Student: The target is a bacterial cupin domain: MQTRSFPSVPDGRSPAGAEVRVLVEGETGSMIHSTVAPGQVNRATVHATVSEFWHVLSGEGQIWRRDATGEETTDLVRGVSVDIPVGTAFQYRLATATLVRTC

The starting design is a 75-residue minibinder: MSRFSAEMWEIVREYIEKAEKAQEAFSKSDGDDDDFSAFVYSIEELEDELREALRAAGGSPSEIEKIIRFVYFLF

Modelled complex:
């Protein structure tokens, strides 16, 4: 089992400039904290084999999600949680936001 | 920077480049159901290639899945 304090240095940076910090990492799942740069719209992407869960800590924006049956756009504000099931395409934009992402 | 071996970083970087091309192709498409299915299929194949390359480079199943999850978080 793991306990980790919030790291001062990011473990990685997305192509769009988001800071990624690995909070905990286990055999069957991982949790990260992301600090997202304002105003960027990432390209639509999809996760083929693993799902994600997001929880917004601060900031605001939107996420678009599409699967084989439909699509929706959801506002992202502090306290909102969304899932990204396997095979769900998503695209998001955020104005200076922080969130937890888990797989 | 030294989260993975240099060889594993090269494999991941190559995957990201290919995934970004697939993302761009979908964004430039009409986005109908056939385009969406092709996009999902393309990423499925790229993820299979990523897992196989990491395994060939000596990655254990647990290490490979940690790498896949980390790569997911970059998108």
């Amino acid at each position: 089992m793991q306990t980790r304090s919030f790291p001062s240095v990011p473990d990685g940076r997305s192509p769009a400039g988001a800071e990624v910090r690995v909070l905990v990492e286990g055999e069957t799942g991982s949790m990260i904290h992301s600090t997202v740069a304002p105003g960027q719209v990432n390209r639509a992407t999809v996760h083929a084999t693993v799902s994600e869960f997001w929880h917004v800590l601060s900031g605001e924006g939107q996420i678009w999600r599409r699967d084989a049956t439909g699509e929706e756009t959801t506002d992202l504000v502090r306290g909102v949680s969304v899932d990204i099931p396997v095979g769900t395409a998503f695209q998001y934009r955020l104005a200076t936001a922080t969130l937890v992402r888990t797989c | 920077m030294s989260r993975f071996s240099a060889e594993m970083w090269e494999i991941v970087r190559e995957y990201i480049e290919k995934a970004e091309k697939a993302q761009e192709a979908f964004s430039k498409s009409d986005g109908d159901d056939d385009d969406f299915s092709a996009f999902v299929y393309s990423i499925e194949e790229l993820e299979d290639e990523l897992r196989e390359a990491l395994r060939a480079a000596g990655g254990s199943p647990s290490e490979i899945e940690k790498i896949i999850r980390f790569v997911y978080f970059l998108f």

Where do they meet?

Tutor: All structures and binding effects here are computed, not measured. The binder's first two helices cover the target loop from Arg43 to Thr49, and the second also reaches target Arg66. The third lies against strands carrying target Ser30, Ile32 and Arg101. The starting design is our first reference.

Student: What happens on mutating binder glutamate 24 to tyrosine, glutamate 47 to isoleucine and tyrosine 72 to glutamine?

Tutor: That candidate is predicted to bind more weakly. Ile47 cannot make glutamate's hydrogen bonds to target Ala48 and Thr49, and Gln72 loses contact with target Arg101 and Cys103. Either loss could matter. Tyr24 still touches target Arg43.

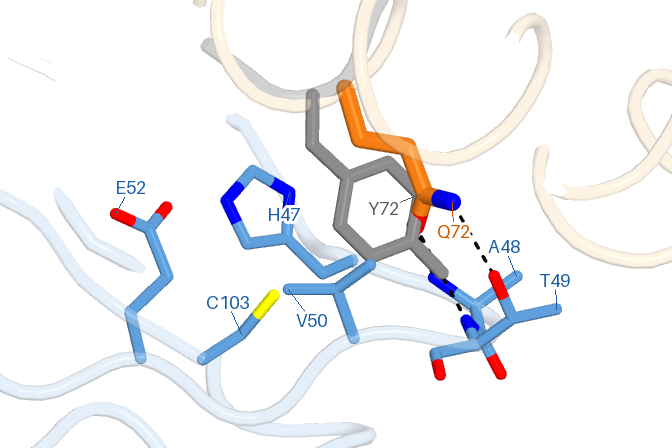
Tyrosine 72 (gray) to glutamine (orange), with target residues including His47, Thr49 and Val50 in blue. Each close-up shows one of several predicted models, with close polar atoms joined by dashes; only those that persist from model to model count as bonds in the text.

Student: And tyrosine 72 to alanine with phenylalanine 73 to alanine?

Tutor: This one is predicted to bind more tightly and becomes the reference. Both third-helix positions shed contacts but keep their backbone hydrogen bonds to target Arg101, while binder Glu47 gains one to the backbone of target Thr49. Perhaps the rings crowd the site, and small side chains let the helix settle.

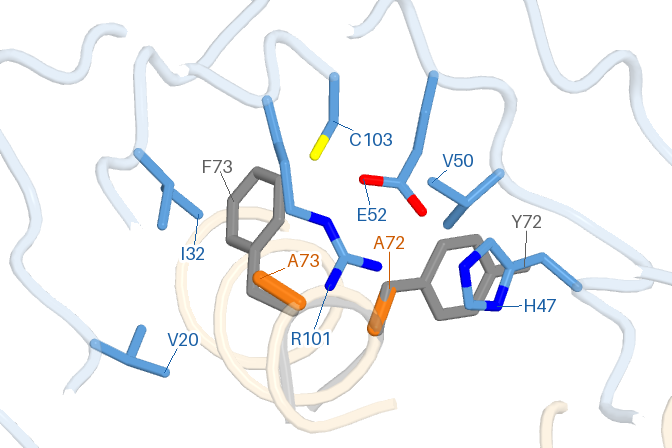
Tyrosine 72 and phenylalanine 73 to alanine, near target Ile32, Val50 and Arg101.

Student: What about serine 62 to tyrosine and phenylalanine 70 to asparagine?

Tutor: Predicted binding is weaker. Tyr62 gains contact with target Gly26 and Glu27, but Asn70 only grazes the strands where phenylalanine rests on target Asp11, Val20 and Val22. A small amide probably covers those valines poorly.

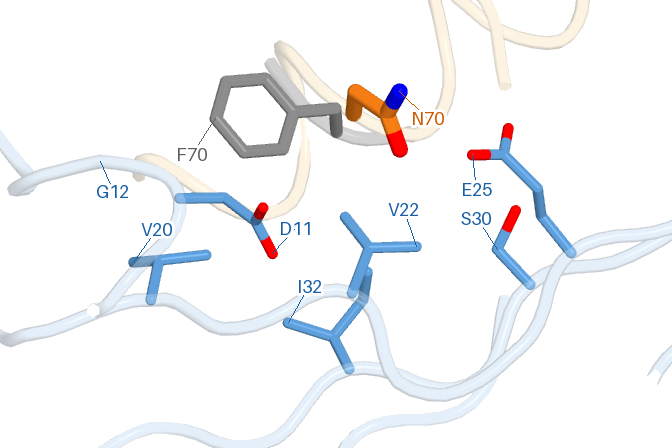
Phenylalanine 70 to asparagine, near target Asp11, Val20 and Val22.

Student: Glycine 31 to valine, aspartate 33 to glutamate and phenylalanine 39 to tyrosine?

Tutor: The candidate is predicted to bind far more weakly. Target Arg66 loses its salt bridge to binder position 33 and its contacts with binder Asp32 and Phe36. Tyr39 adds a hydrogen bond to target Thr45 but leaves Ala44. The disruption around Arg66 may be responsible, though no mutation is isolated.

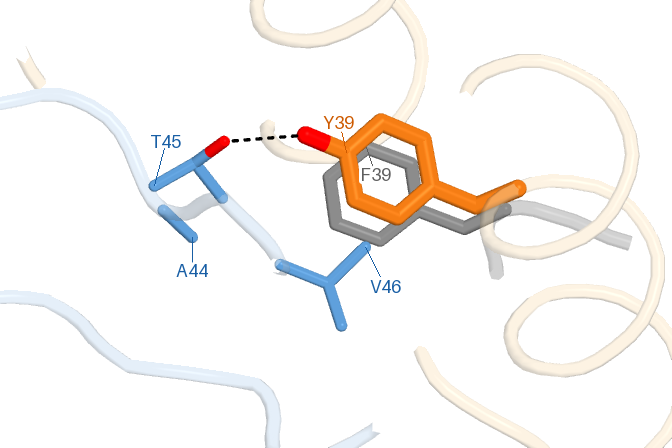
Phenylalanine 39 to tyrosine, beside target Ala44, Thr45 and Val46.

Student: How about glutamate 20 to lysine, glutamate 24 to aspartate and glutamate 44 to aspartate?

Tutor: Predicted binding is about the same, so the reference stays. On the first helix, Asp24 forms a salt bridge with target Arg43, while Lys20 brings a positive charge near it, possibly cancelling the benefit. Asp44 still touches target Ala48.

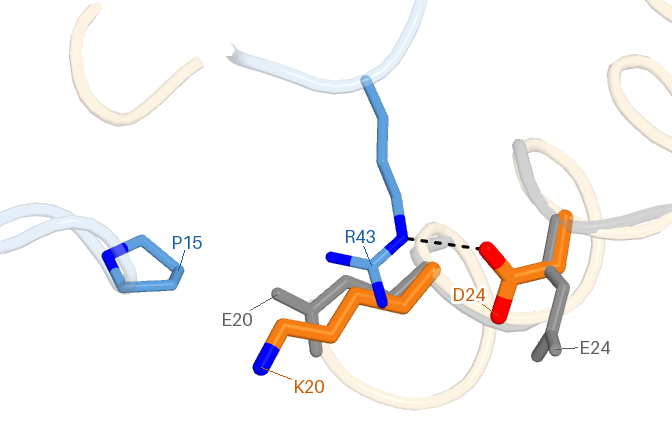
Glutamate 20 to lysine and glutamate 24 to aspartate, with target Pro15 and Arg43.

Student: Glutamate 44 to lysine with phenylalanine 70 to leucine?

Tutor: It is predicted to bind about as tightly. Lys44 touches target Thr49 as well as Ala48. Leu70 keeps target Asp11 but leaves Val20 and Val22, so those valine contacts seem dispensable, at least with a hydrophobic replacement.

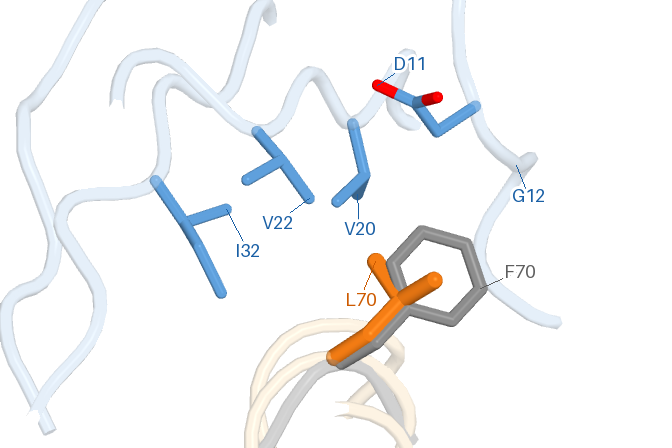
Phenylalanine 70 to leucine, near target Asp11, Val20 and Val22.

Student: Phenylalanine 36 to arginine, alanine 72 to leucine and alanine 73 to aspartate?

Tutor: Binding is predicted to be far weaker. Asp73 sits near target Glu52, where like charges probably repel, and Leu72 loses target His47. Arg36 retains the ring's partners and adds a hydrogen bond to the backbone of target Gly87.

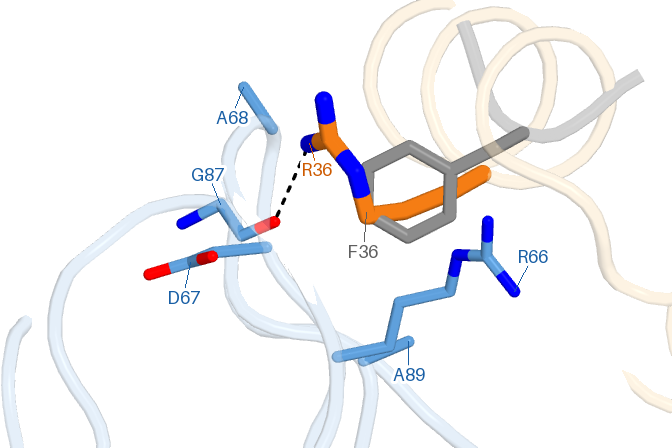
Phenylalanine 36 to arginine, near target Arg66, Asp67, Gly87 and Ala89.

Student: What if phenylalanine 36 to arginine comes with glycine 31 to glutamate?

Tutor: Predicted binding is essentially unchanged. Glu31 keeps the backbone hydrogen bond to target Arg66, and Arg36 again meets target Asp67, Gly87 and Ala89. Arginine seems tolerated, which points to positions 72 and 73 in the previous candidate.

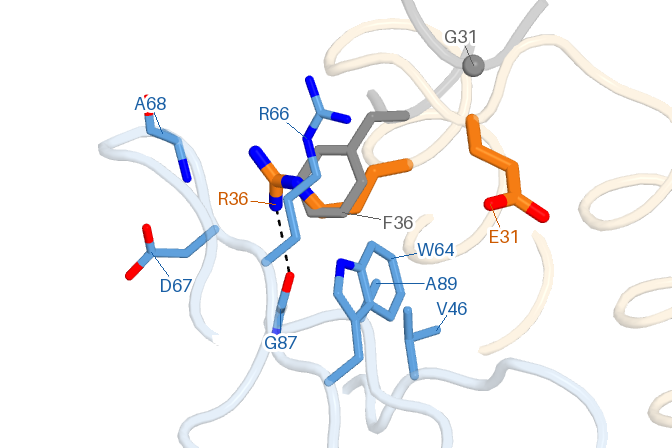
Phenylalanine 36 to arginine and glycine 31 to glutamate, around target Arg66, Asp67 and Gly87.

Student: Valine 40 to serine, glutamate 47 to histidine and arginine 69 to glutamine?

Tutor: This combination is predicted to bind far more weakly. His47 loses the hydrogen bonds to the backbone of target Ala48 and Thr49. Gln69, shorter than arginine, still bonds to target Ser30 but no longer reaches Gly26 or Gly29. Both losses plausibly count, while position 40 makes little contact either way.

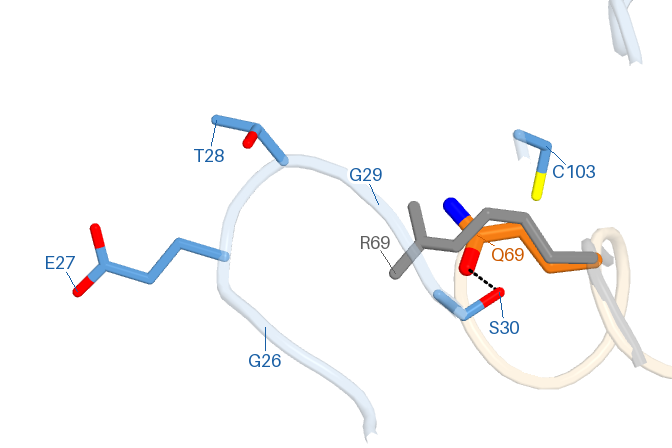
Arginine 69 to glutamine, near target Gly26, Gly29, Ser30 and Cys103.

Student: And glutamine 23 to asparagine, lysine 66 to alanine and alanine 73 to leucine?

Tutor: It is predicted to bind more weakly. Asn23 loses glutamine's hydrogen bond to target Thr45, and Ala66 largely withdraws from target Glu25 and Gly26. Leu73 adds contacts with target Glu52, Arg101 and Cys103, but its bulk may bring crowding.

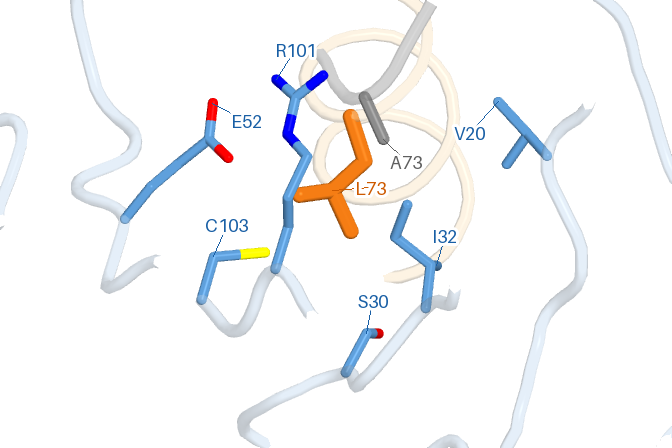
Alanine 73 to leucine, among target Ile32, Glu52, Arg101 and Cys103.

Student: Glutamate 24 to arginine, phenylalanine 26 to valine and phenylalanine 36 to isoleucine?

Tutor: The prediction is far weaker binding. Arg24 puts a like charge beside target Arg43, Val26 loses target Ala44, and Ile36 gives up target Asp67 and Ala89, scarcely reaching Arg66. Repulsion and shorter reach could both contribute.

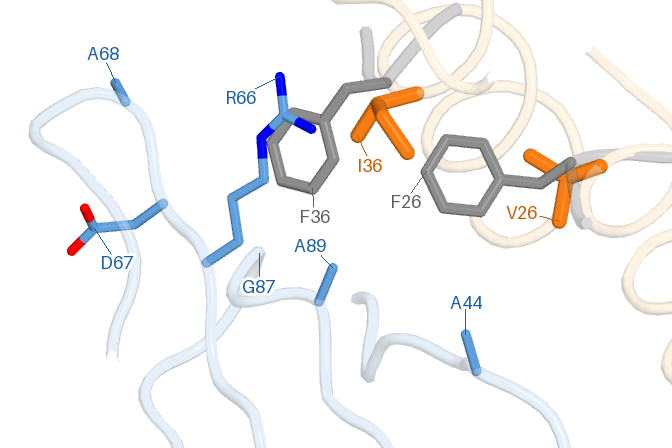
Phenylalanine 36 to isoleucine and phenylalanine 26 to valine, near target Ala44, Arg66 and Ala89.

Student: Methionine 8 to glutamine, glutamate 47 to aspartate and lysine 66 to alanine?

Tutor: Predicted binding holds about level. Position 8 makes no lasting contact, and Ala66 still touches target Glu25. Asp47 loses the bonds to the target backbone but keeps one to Thr49. Those backbone bonds therefore look optional, which casts more suspicion on the earlier loss of binder Arg69.

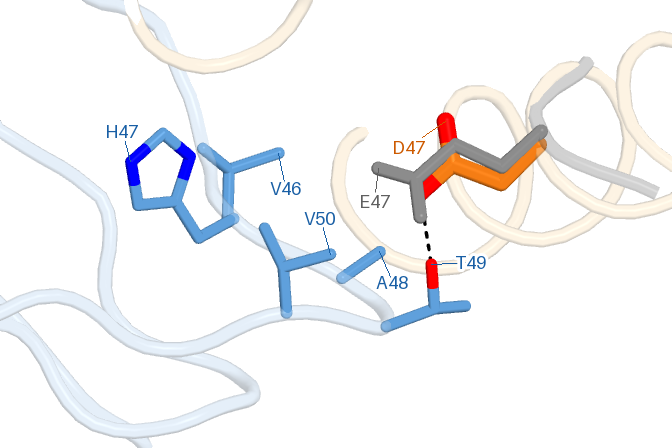
Glutamate 47 to aspartate, beside target Ala48 and Thr49.

Student: Methionine 1 to serine, isoleucine 43 to valine and isoleucine 68 to methionine?

Tutor: This candidate is predicted to bind more tightly and becomes the reference. Position 1 has no stable target contact, Val43 rests on target Val46 as isoleucine does, and Met68 only brushes target Thr49 and Val50. The contacts do not explain the gain.

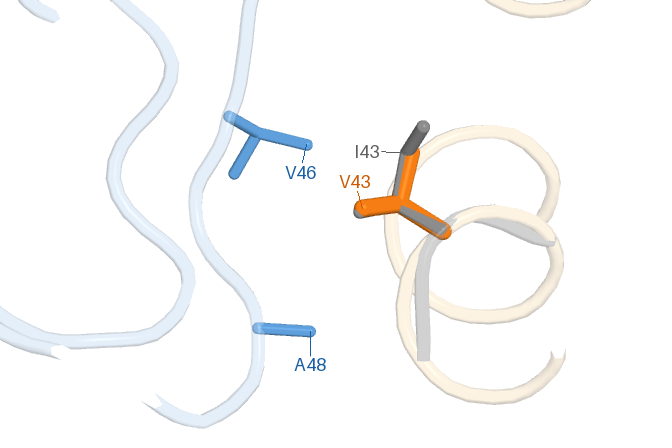
Isoleucine 43 to valine, beside target Val46 and Ala48.

Student: Arginine 69 to leucine with alanine 73 to tryptophan?

Tutor: That candidate is predicted to bind far more weakly. Leu69 cannot make arginine's hydrogen bonds to target Gly26 and Ser30. Trp73 bonds to Ser30 and touches more of the strands, but loses the backbone bond to target Arg101. Extra surface apparently cannot replace those bonds.

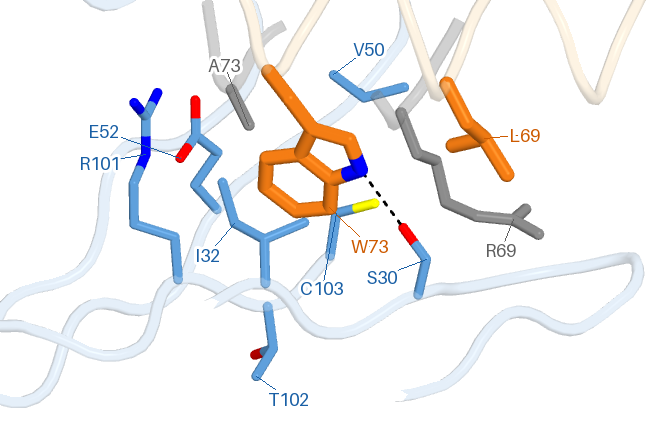
Arginine 69 to leucine and alanine 73 to tryptophan, near target Ser30, Ile32 and Arg101.

Student: Tryptophan 9 to isoleucine, glutamate 20 to glutamine and aspartate 32 to glutamate?

Tutor: Predicted binding hardly changes. Ile9 drops a marginal contact with target Asp11, Gln20 stays on target Pro15, and position 32 still only skims target Arg66. These look like tolerant edge positions.

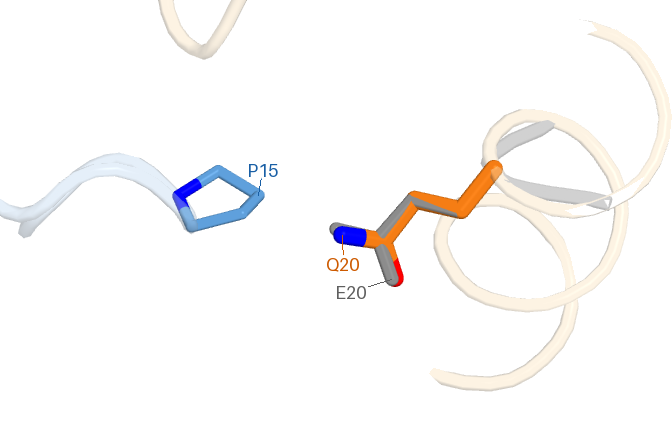
Glutamate 20 to glutamine, beside target Pro15.

Student: Tryptophan 9 to asparagine, alanine 73 to arginine and phenylalanine 75 to glutamine?

Tutor: It is predicted to bind more weakly. Asn9 leaves target Asp11, yet Arg73 gains a salt bridge to target Glu25, and Gln75 keeps its contact with target Thr45 and backbone bond to Tyr92. The contacts give no clear cause; bulk at 73 or lost hydrophobicity at 75 may matter.

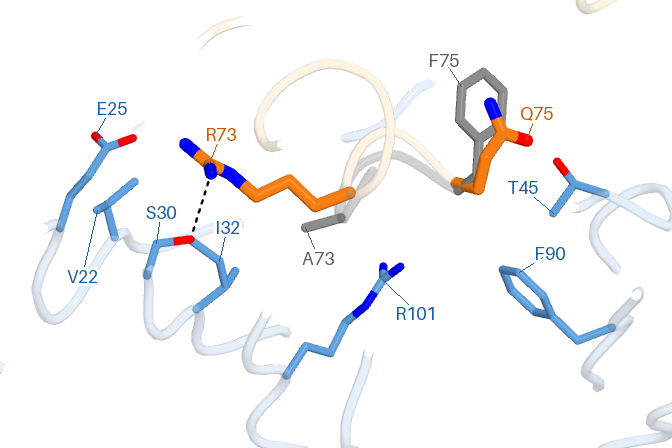
Phenylalanine 75 to glutamine and alanine 73 to arginine, near target Glu25, Ile32 and Thr45.

Student: Which design is best overall?

Tutor: The reference carrying Ser1, Val43, Met68, Ala72 and Ala73, which is predicted to bind far more tightly than the start: SSRFSAEMWEIVREYIEKAEKAQEAFSKSDGDDDDFSAFVYSVEELEDELREALRAAGGSPSEIEKIMRFVAALF

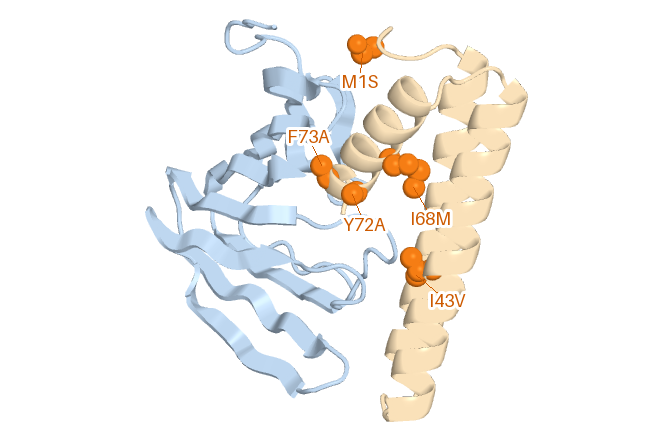
The final complex, with the target pale blue, the binder pale orange and mutated side chains as orange spheres.

Student: What does this target want from a binder?

Tutor: Since the mutations come in groups, single-position lessons are inferences. On the binder's third helix, the predictions favor alanines at 72 and 73 with backbone bonds to target Arg101, Arg69 bonding to target Gly26 and Ser30, and a hydrophobic residue at 70.

Along the target loop, they favor binder Gln23 and an acidic residue at 47 for hydrogen bonds, with Phe26, Phe39 and Val43 for packing. Near target Arg66, they favor binder Asp33 and a far-reaching side chain at 36, either phenylalanine or arginine. They argue against bulk or charge at 73, replacing Arg69, shrinking the rings at 26 and 36, and a positive charge at 24 facing target Arg43.